# A helical minibinder against RsmD

A leucine on a surface loop, with a tyrosine beside it and arginines and lysines nearby, marks this site on bacterial ribosomal RNA small subunit methyltransferase D (RsmD). None of the binders described here was made or assayed, and their structures and binding effects are all computed.

Target sequence: MKQVIRIIGGLYRGKKIHFPDVDGLRPTPDRVRETLFNWLMNDIRNARCLDAFAGSGALGFEAYSRGASHVVFIEQSPKAHTSLQNTIRQFDTPNLHLIKTDTLNYLKQSTEQFDLIFLDPPYALNYVPQCLDHIITNHLLVKGGLVYIESSSPIEVKTELWKQLKLKQAGQVIYGLFEKL

Starting binder, 70 residues: SEEGLDPEQQAALVDRLARQVFDGGFSPATERALAELMRRLHQAHDRQLPPREFERAARELELAIERARQ

Structure prediction before any mutation:
Amino acid sequence: MKQVIRIIGGLYRGKKIHFPDVDGLRPTPDRVRETLFNWLMNDIRNARCLDAFAGSGALGFEAYSRGASHVVFIEQSPKAHTSLQNTIRQFDTPNLHLIKTDTLNYLKQSTEQFDLIFLDPPYALNYVPQCLDHIITNHLLVKGGLVYIESSSPIEVKTELWKQLKLKQAGQVIYGLFEKL
Amino acid sequence: SEEGLDPEQQAALVDRLARQVFDGGFSPATERALAELMRRLHQAHDRQLPPREFERAARELELAIERARQ
């Protein structure tokens, strides 16, 4: 059984994105995605984006639809990766990239800079601090660039490194937007 | 001719046309071209432009969909 999400805004508003029914693959709710991209209204155009825990690709495809110039998707799961690959082909663009690897491994090795990074890991307490450390030490986010963090637990960042711009809760999901200082 | 479709009627038409564009089996290039026309239609609706502008955008998209099916 395949699941489906719909792009909410941008050029591809209304397009369906299919993804597999696999354990742990749960796209960001429509309400949360809508709120996030309203927050990003003045930041998304021409942004270079990383969808670090891509899953269905809901965040990355939405970003592309809304005018991101470049999106890198990181997905380790074979089934989710295959689904993302098929979806990316539907856009027929050199600006969507998919890498099958572990996110922490990617962040440690990458030399690419981004304007916007989405962090929606399956176990945020274990992953978020490590991801933020690598993003800072490897200079993966430009000064003034944004990180989105989605978590079932409170989100804490080092305030000498990150400025909290937004923080909200919808049900059991806490999500926020932070600027690199 | 839509004698000033109200916003709810406009939204319903936009949804119907989006399904025709994205569920129509078109090539990626054709879909992208139709999506650009969809964006103009969304803009006319979201910004509450004069009904004639919405109707013009809708007609242009309907004709483009028809041509793409042939």

In the starting model, the binder's second helix ran along the target's Leu11, Tyr12 and Arg13, with its near end against target Gln90, Phe91 and Asp92. The first helix faced the target strand carrying Gly14, Lys15 and Lys16. Each mutant was built from, and compared with, the best design up to that point, called the baseline.

## The second helix opposite target Arg13

With H42D, predicted affinity was far lower. Binder His42 had rested against target Arg13 and hydrogen-bonded to it, whereas the aspartate mutant could not be placed reliably on the target. An acid might seem a natural partner for arginine, but this short side chain probably could not replace the surface of the ring. The starting design remained the baseline.

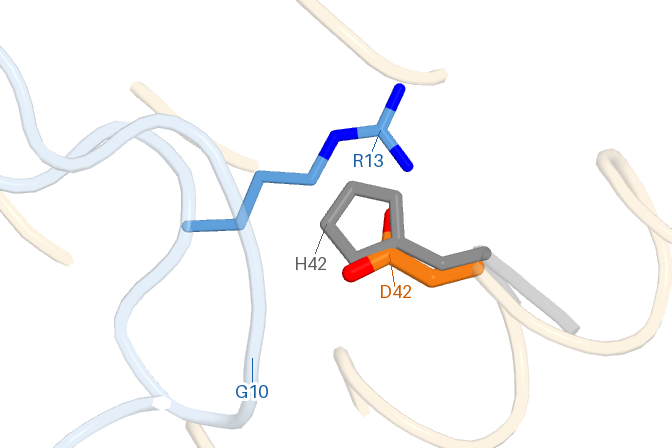
H42D overlaid on the baseline pose, with the old side chain in gray, the new one in orange, and target Gly10 and Arg13 in blue. The close-ups each come from a single predicted structure, whose polar contacts are dashed; the discussion ignores those that don't recur across predictions.

M38L came out far ahead in the prediction and became the baseline. Binder Met38, a turn before His42, had made no consistent contact with the target, and Leu38 only grazed target Arg13. So light a touch hardly explains the gain. Leucine, being branched and less flexible, may have steadied the binder's own packing.

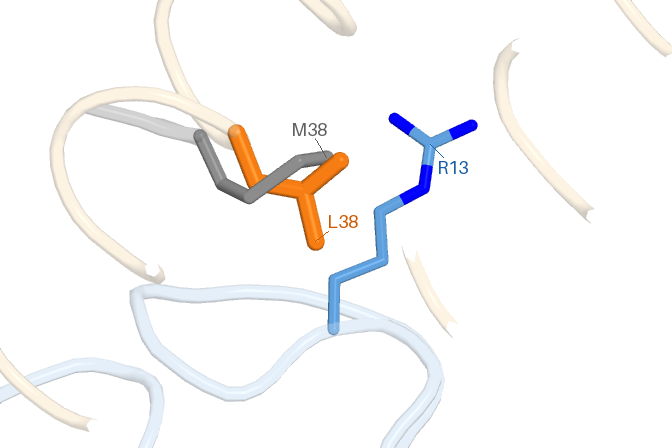
M38L beside target Arg13.

Together, L38E and H42E were predicted to destabilize the complex severely. The binder's leucine had brushed target Arg13 and its histidine had lain against it, but with glutamates at both positions no convincing complex emerged. This mutant alone could not apportion the blame, and neither substitution was kept.

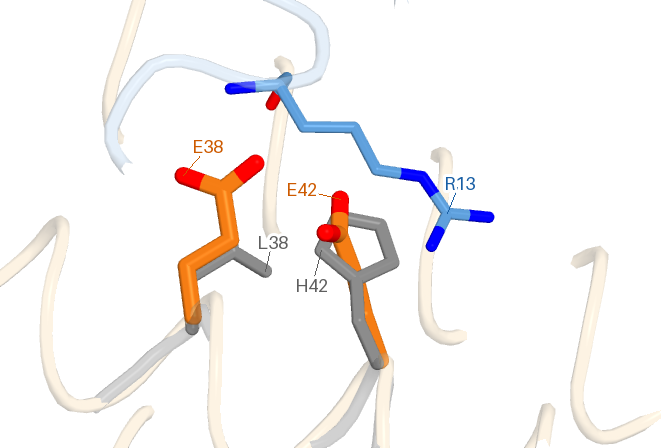
L38E and H42E overlaid on the baseline pose near target Arg13.

H42E by itself also underperformed badly in silico. In the Leu38 baseline, His42 leaned on target Arg13 without the earlier hydrogen bond, yet replacing it still left the binding mode unresolved. This substitution was therefore enough for a large loss, and the effect of L38E remained unknown.

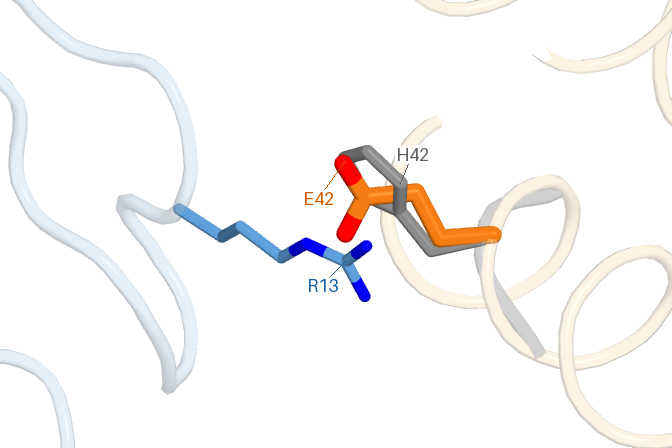
H42E superimposed on the baseline pose, with target Arg13.

## Both helices along target Leu11 to Lys15

The E31R mutant was expected to be a much weaker binder. Glu31, on the second helix, had formed a salt bridge with target Lys15, and the arginine version found no dependable placement. Reversing the charge presumably turned an attraction into a repulsion on an already basic surface.

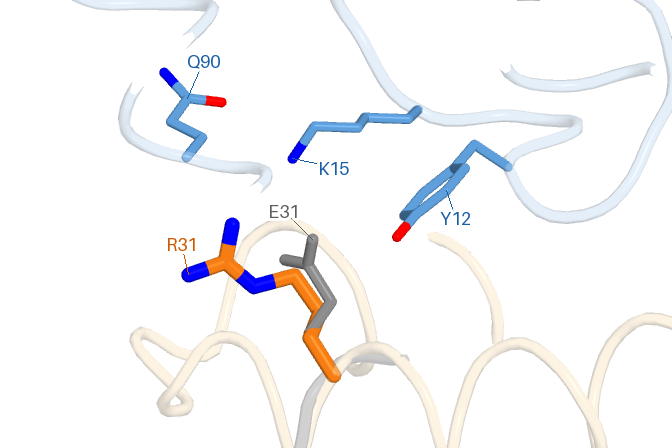
E31R laid onto the baseline pose among target Tyr12, Lys15 and Gln90.

A35W fell far behind in the prediction. The methyl group of binder Ala35, midway along the second helix, had sat against target Leu11. With tryptophan there, the modelled complex became uncertain. The helix probably approached the loop too closely to admit an indole, however well it might otherwise suit a leucine.

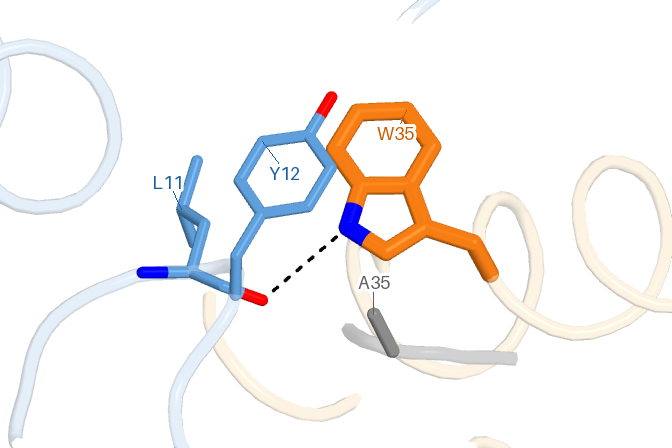
A35W with target Leu11 and Tyr12.

For F22Y, on the first helix, predicted affinity was sharply lower. Binder Phe22 had nestled against target Tyr12, Gly14 and Lys15, and the tyrosine mutant gave no trustworthy arrangement. Since only a hydroxyl was added, the tip of the ring may have had neither spare room nor a partner for a polar group.

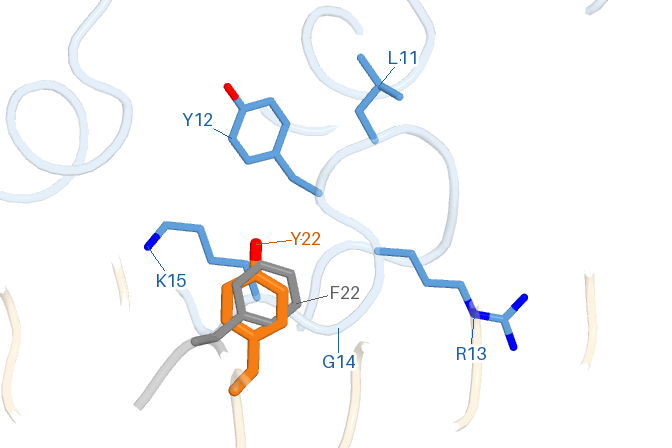
F22Y and the target stretch from Leu11 to Lys15.

Combining E36F with H42E gave a mutant that underperformed by a wide margin in silico. Binder Glu36 had touched target Leu11, and His42 target Arg13, but the new side chains could not be located with confidence. Phenylalanine beside leucine is chemically reasonable, and because H42E was so costly alone, the result said little about position 36.

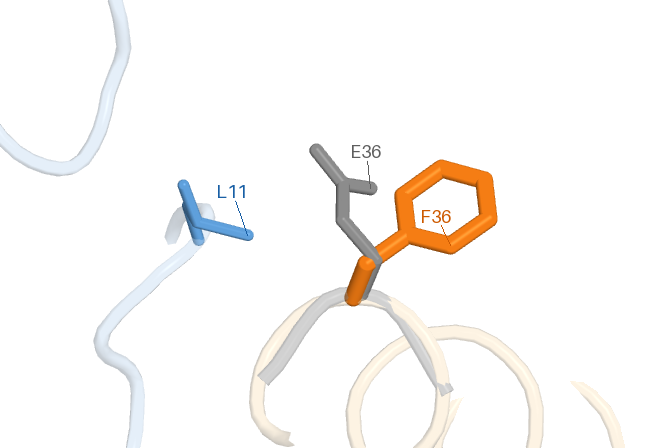
E36F overlaid on the baseline pose next to target Leu11.

H42F was predicted to destabilize the complex greatly. The contact of binder His42 with target Arg13 again gave way to an ill-defined complex, although a flat ring was retained. With two acids and a nonpolar aromatic all disfavored, the position seemed to need histidine's combination of compact ring and polar nitrogens.

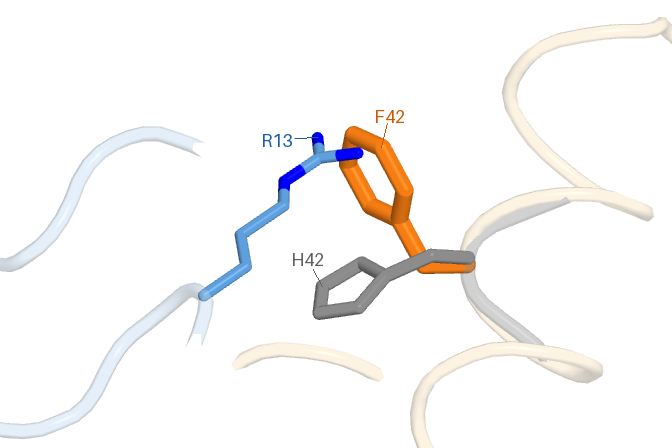
H42F placed on the baseline pose alongside target Arg13.

F22I was expected to make a far weaker binder. Where Phe22 had spanned target Tyr12, Gly14 and Lys15, isoleucine yielded no reliable fit. Taken with the tyrosine result, this suggested that the patch favored a face both flat and nonpolar, able to lie close over the glycine. The baseline still carried M38L alone.

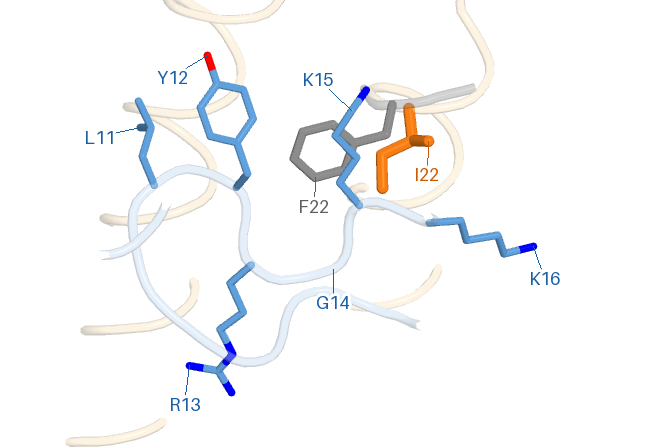
F22I superimposed on the baseline pose, with target residues Leu11 through Lys16.

## The first helix opposite target Arg6

R19D was predicted to stabilize the complex and joined Leu38 in the baseline. Binder Arg19 had held no lasting contact with the target, while Asp19 formed a salt bridge with target Arg6. The substitution both supplied a partner for that arginine and removed a like charge from its neighborhood.

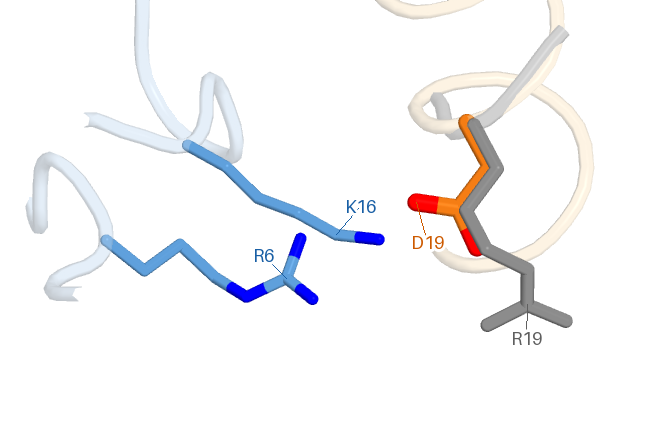
R19D facing target Arg6 and Lys16.

D19N came out about level in the prediction, so Asp19 stayed. The salt bridge to target Arg6 became a hydrogen bond from the asparagine. A full negative charge thus appeared dispensable, and the earlier gain may have come from losing the binder's arginine, gaining a short polar partner for Arg6, or both.

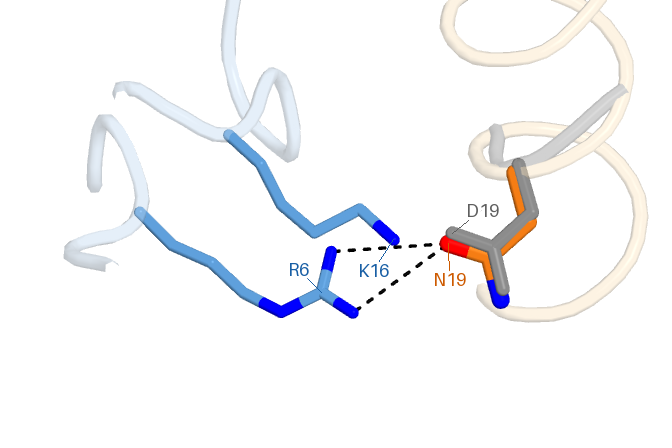
D19N with target Arg6 and Lys16.

## The second helix from target Asp92 to Gly10

Predicted affinity was lower for P28S, which was set aside. Binder Pro28, at the start of the second helix, had rested on both target Gln90 and Asp92. Serine kept the contact with Asp92 and added a hydrogen bond to it, but lost Gln90. That bond apparently did not repay the broader packing, and perhaps the rigidity, of the proline ring.

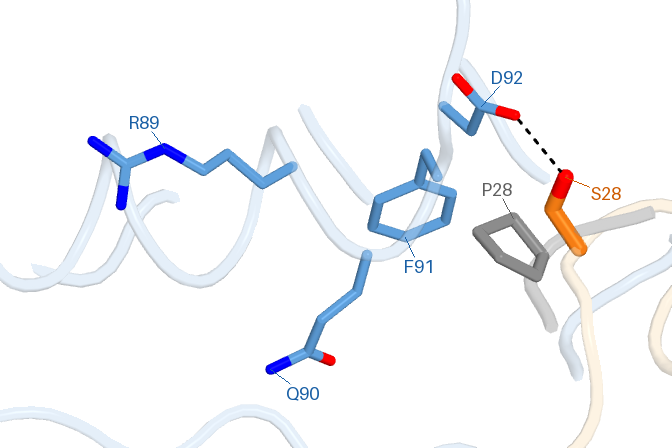
P28S near target Arg89, Gln90, Phe91 and Asp92.

P28I paired with L38M came out far behind in the prediction. Like serine, binder Ile28 touched target Asp92 but not Gln90, and Met38 gave up the glancing contact with target Arg13. A new contact between binder Ala18 and target Gly14 did not make up the difference. Undoing the favorable M38L probably contributed, so the cost of isoleucine itself could not be judged.

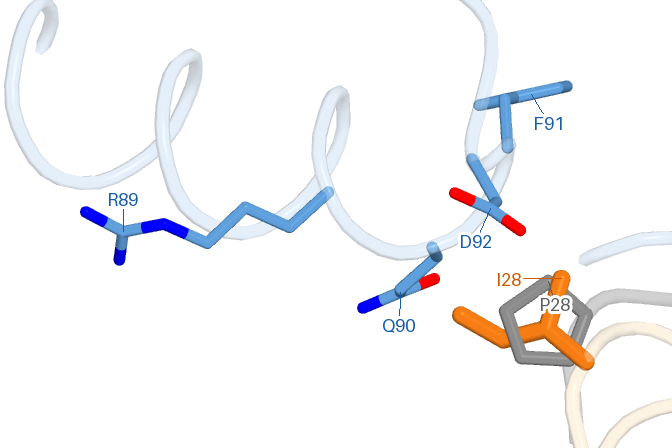
P28I and the target segment from Arg89 to Asp92.

The mutant carrying E2I and R39Y outperformed the baseline in silico, and both substitutions were kept. Position 2, in the binder's N-terminal loop, made no persistent target contact as either residue. Binder Arg39 had lain against target Leu11, while Tyr39 covered both Gly10 and Leu11. Wider packing and one less positive charge made tyrosine the likelier contributor, although neither substitution was tried alone.

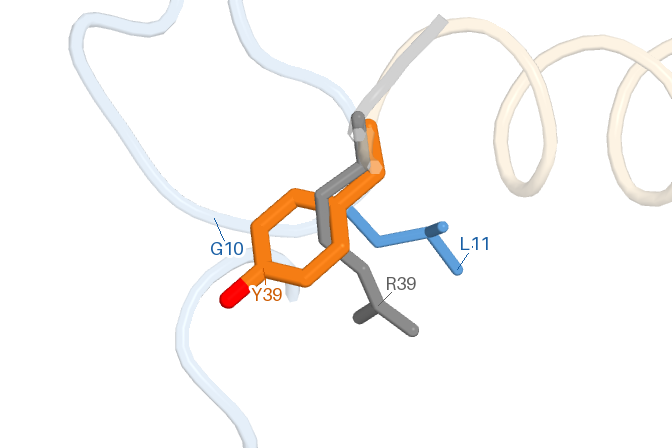
R39Y beside target Gly10 and Leu11.

## The whole interface

The best design carried E2I, R19D, M38L and R39Y. Its interface was modelled with confidence, and it was expected to be a far stronger binder than the starting design.

Final sequence: SIEGLDPEQQAALVDRLADQVFDGGFSPATERALAELLYRLHQAHDRQLPPREFERAARELELAIERARQ

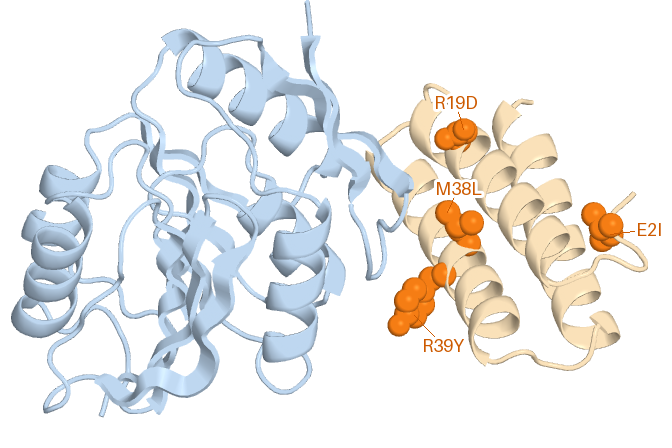
The final complex, with the target in pale blue, the binder in pale orange, and side chains that differ from the start as orange spheres.

The predictions favored a close fit around the target's Leu11 loop. On the binder, that meant phenylalanine at 22, a small side chain at 35 and histidine at 42, supported by leucine at 38 and by proline at 28 against target Gln90 and Asp92. Tyrosine at 39 was favored more tentatively. Binder Arg32, never varied, hydrogen-bonded to target Tyr12 and the backbone of Phe91.

Around that center, the models favored acidic or polar partners for the target's basic residues: Glu31 for target Lys15, and aspartate or asparagine at 19 for target Arg6. Binder Asp23 and Asp46 paired with target Lys16 and Arg13, though their importance was not probed. The predictions argued against arginine at 19 or 31, bulk at 35, serine at 28, and even plausible replacements for Phe22 or His42, where the fit of the particular ring seemed to matter more than charge or hydrophobicity alone.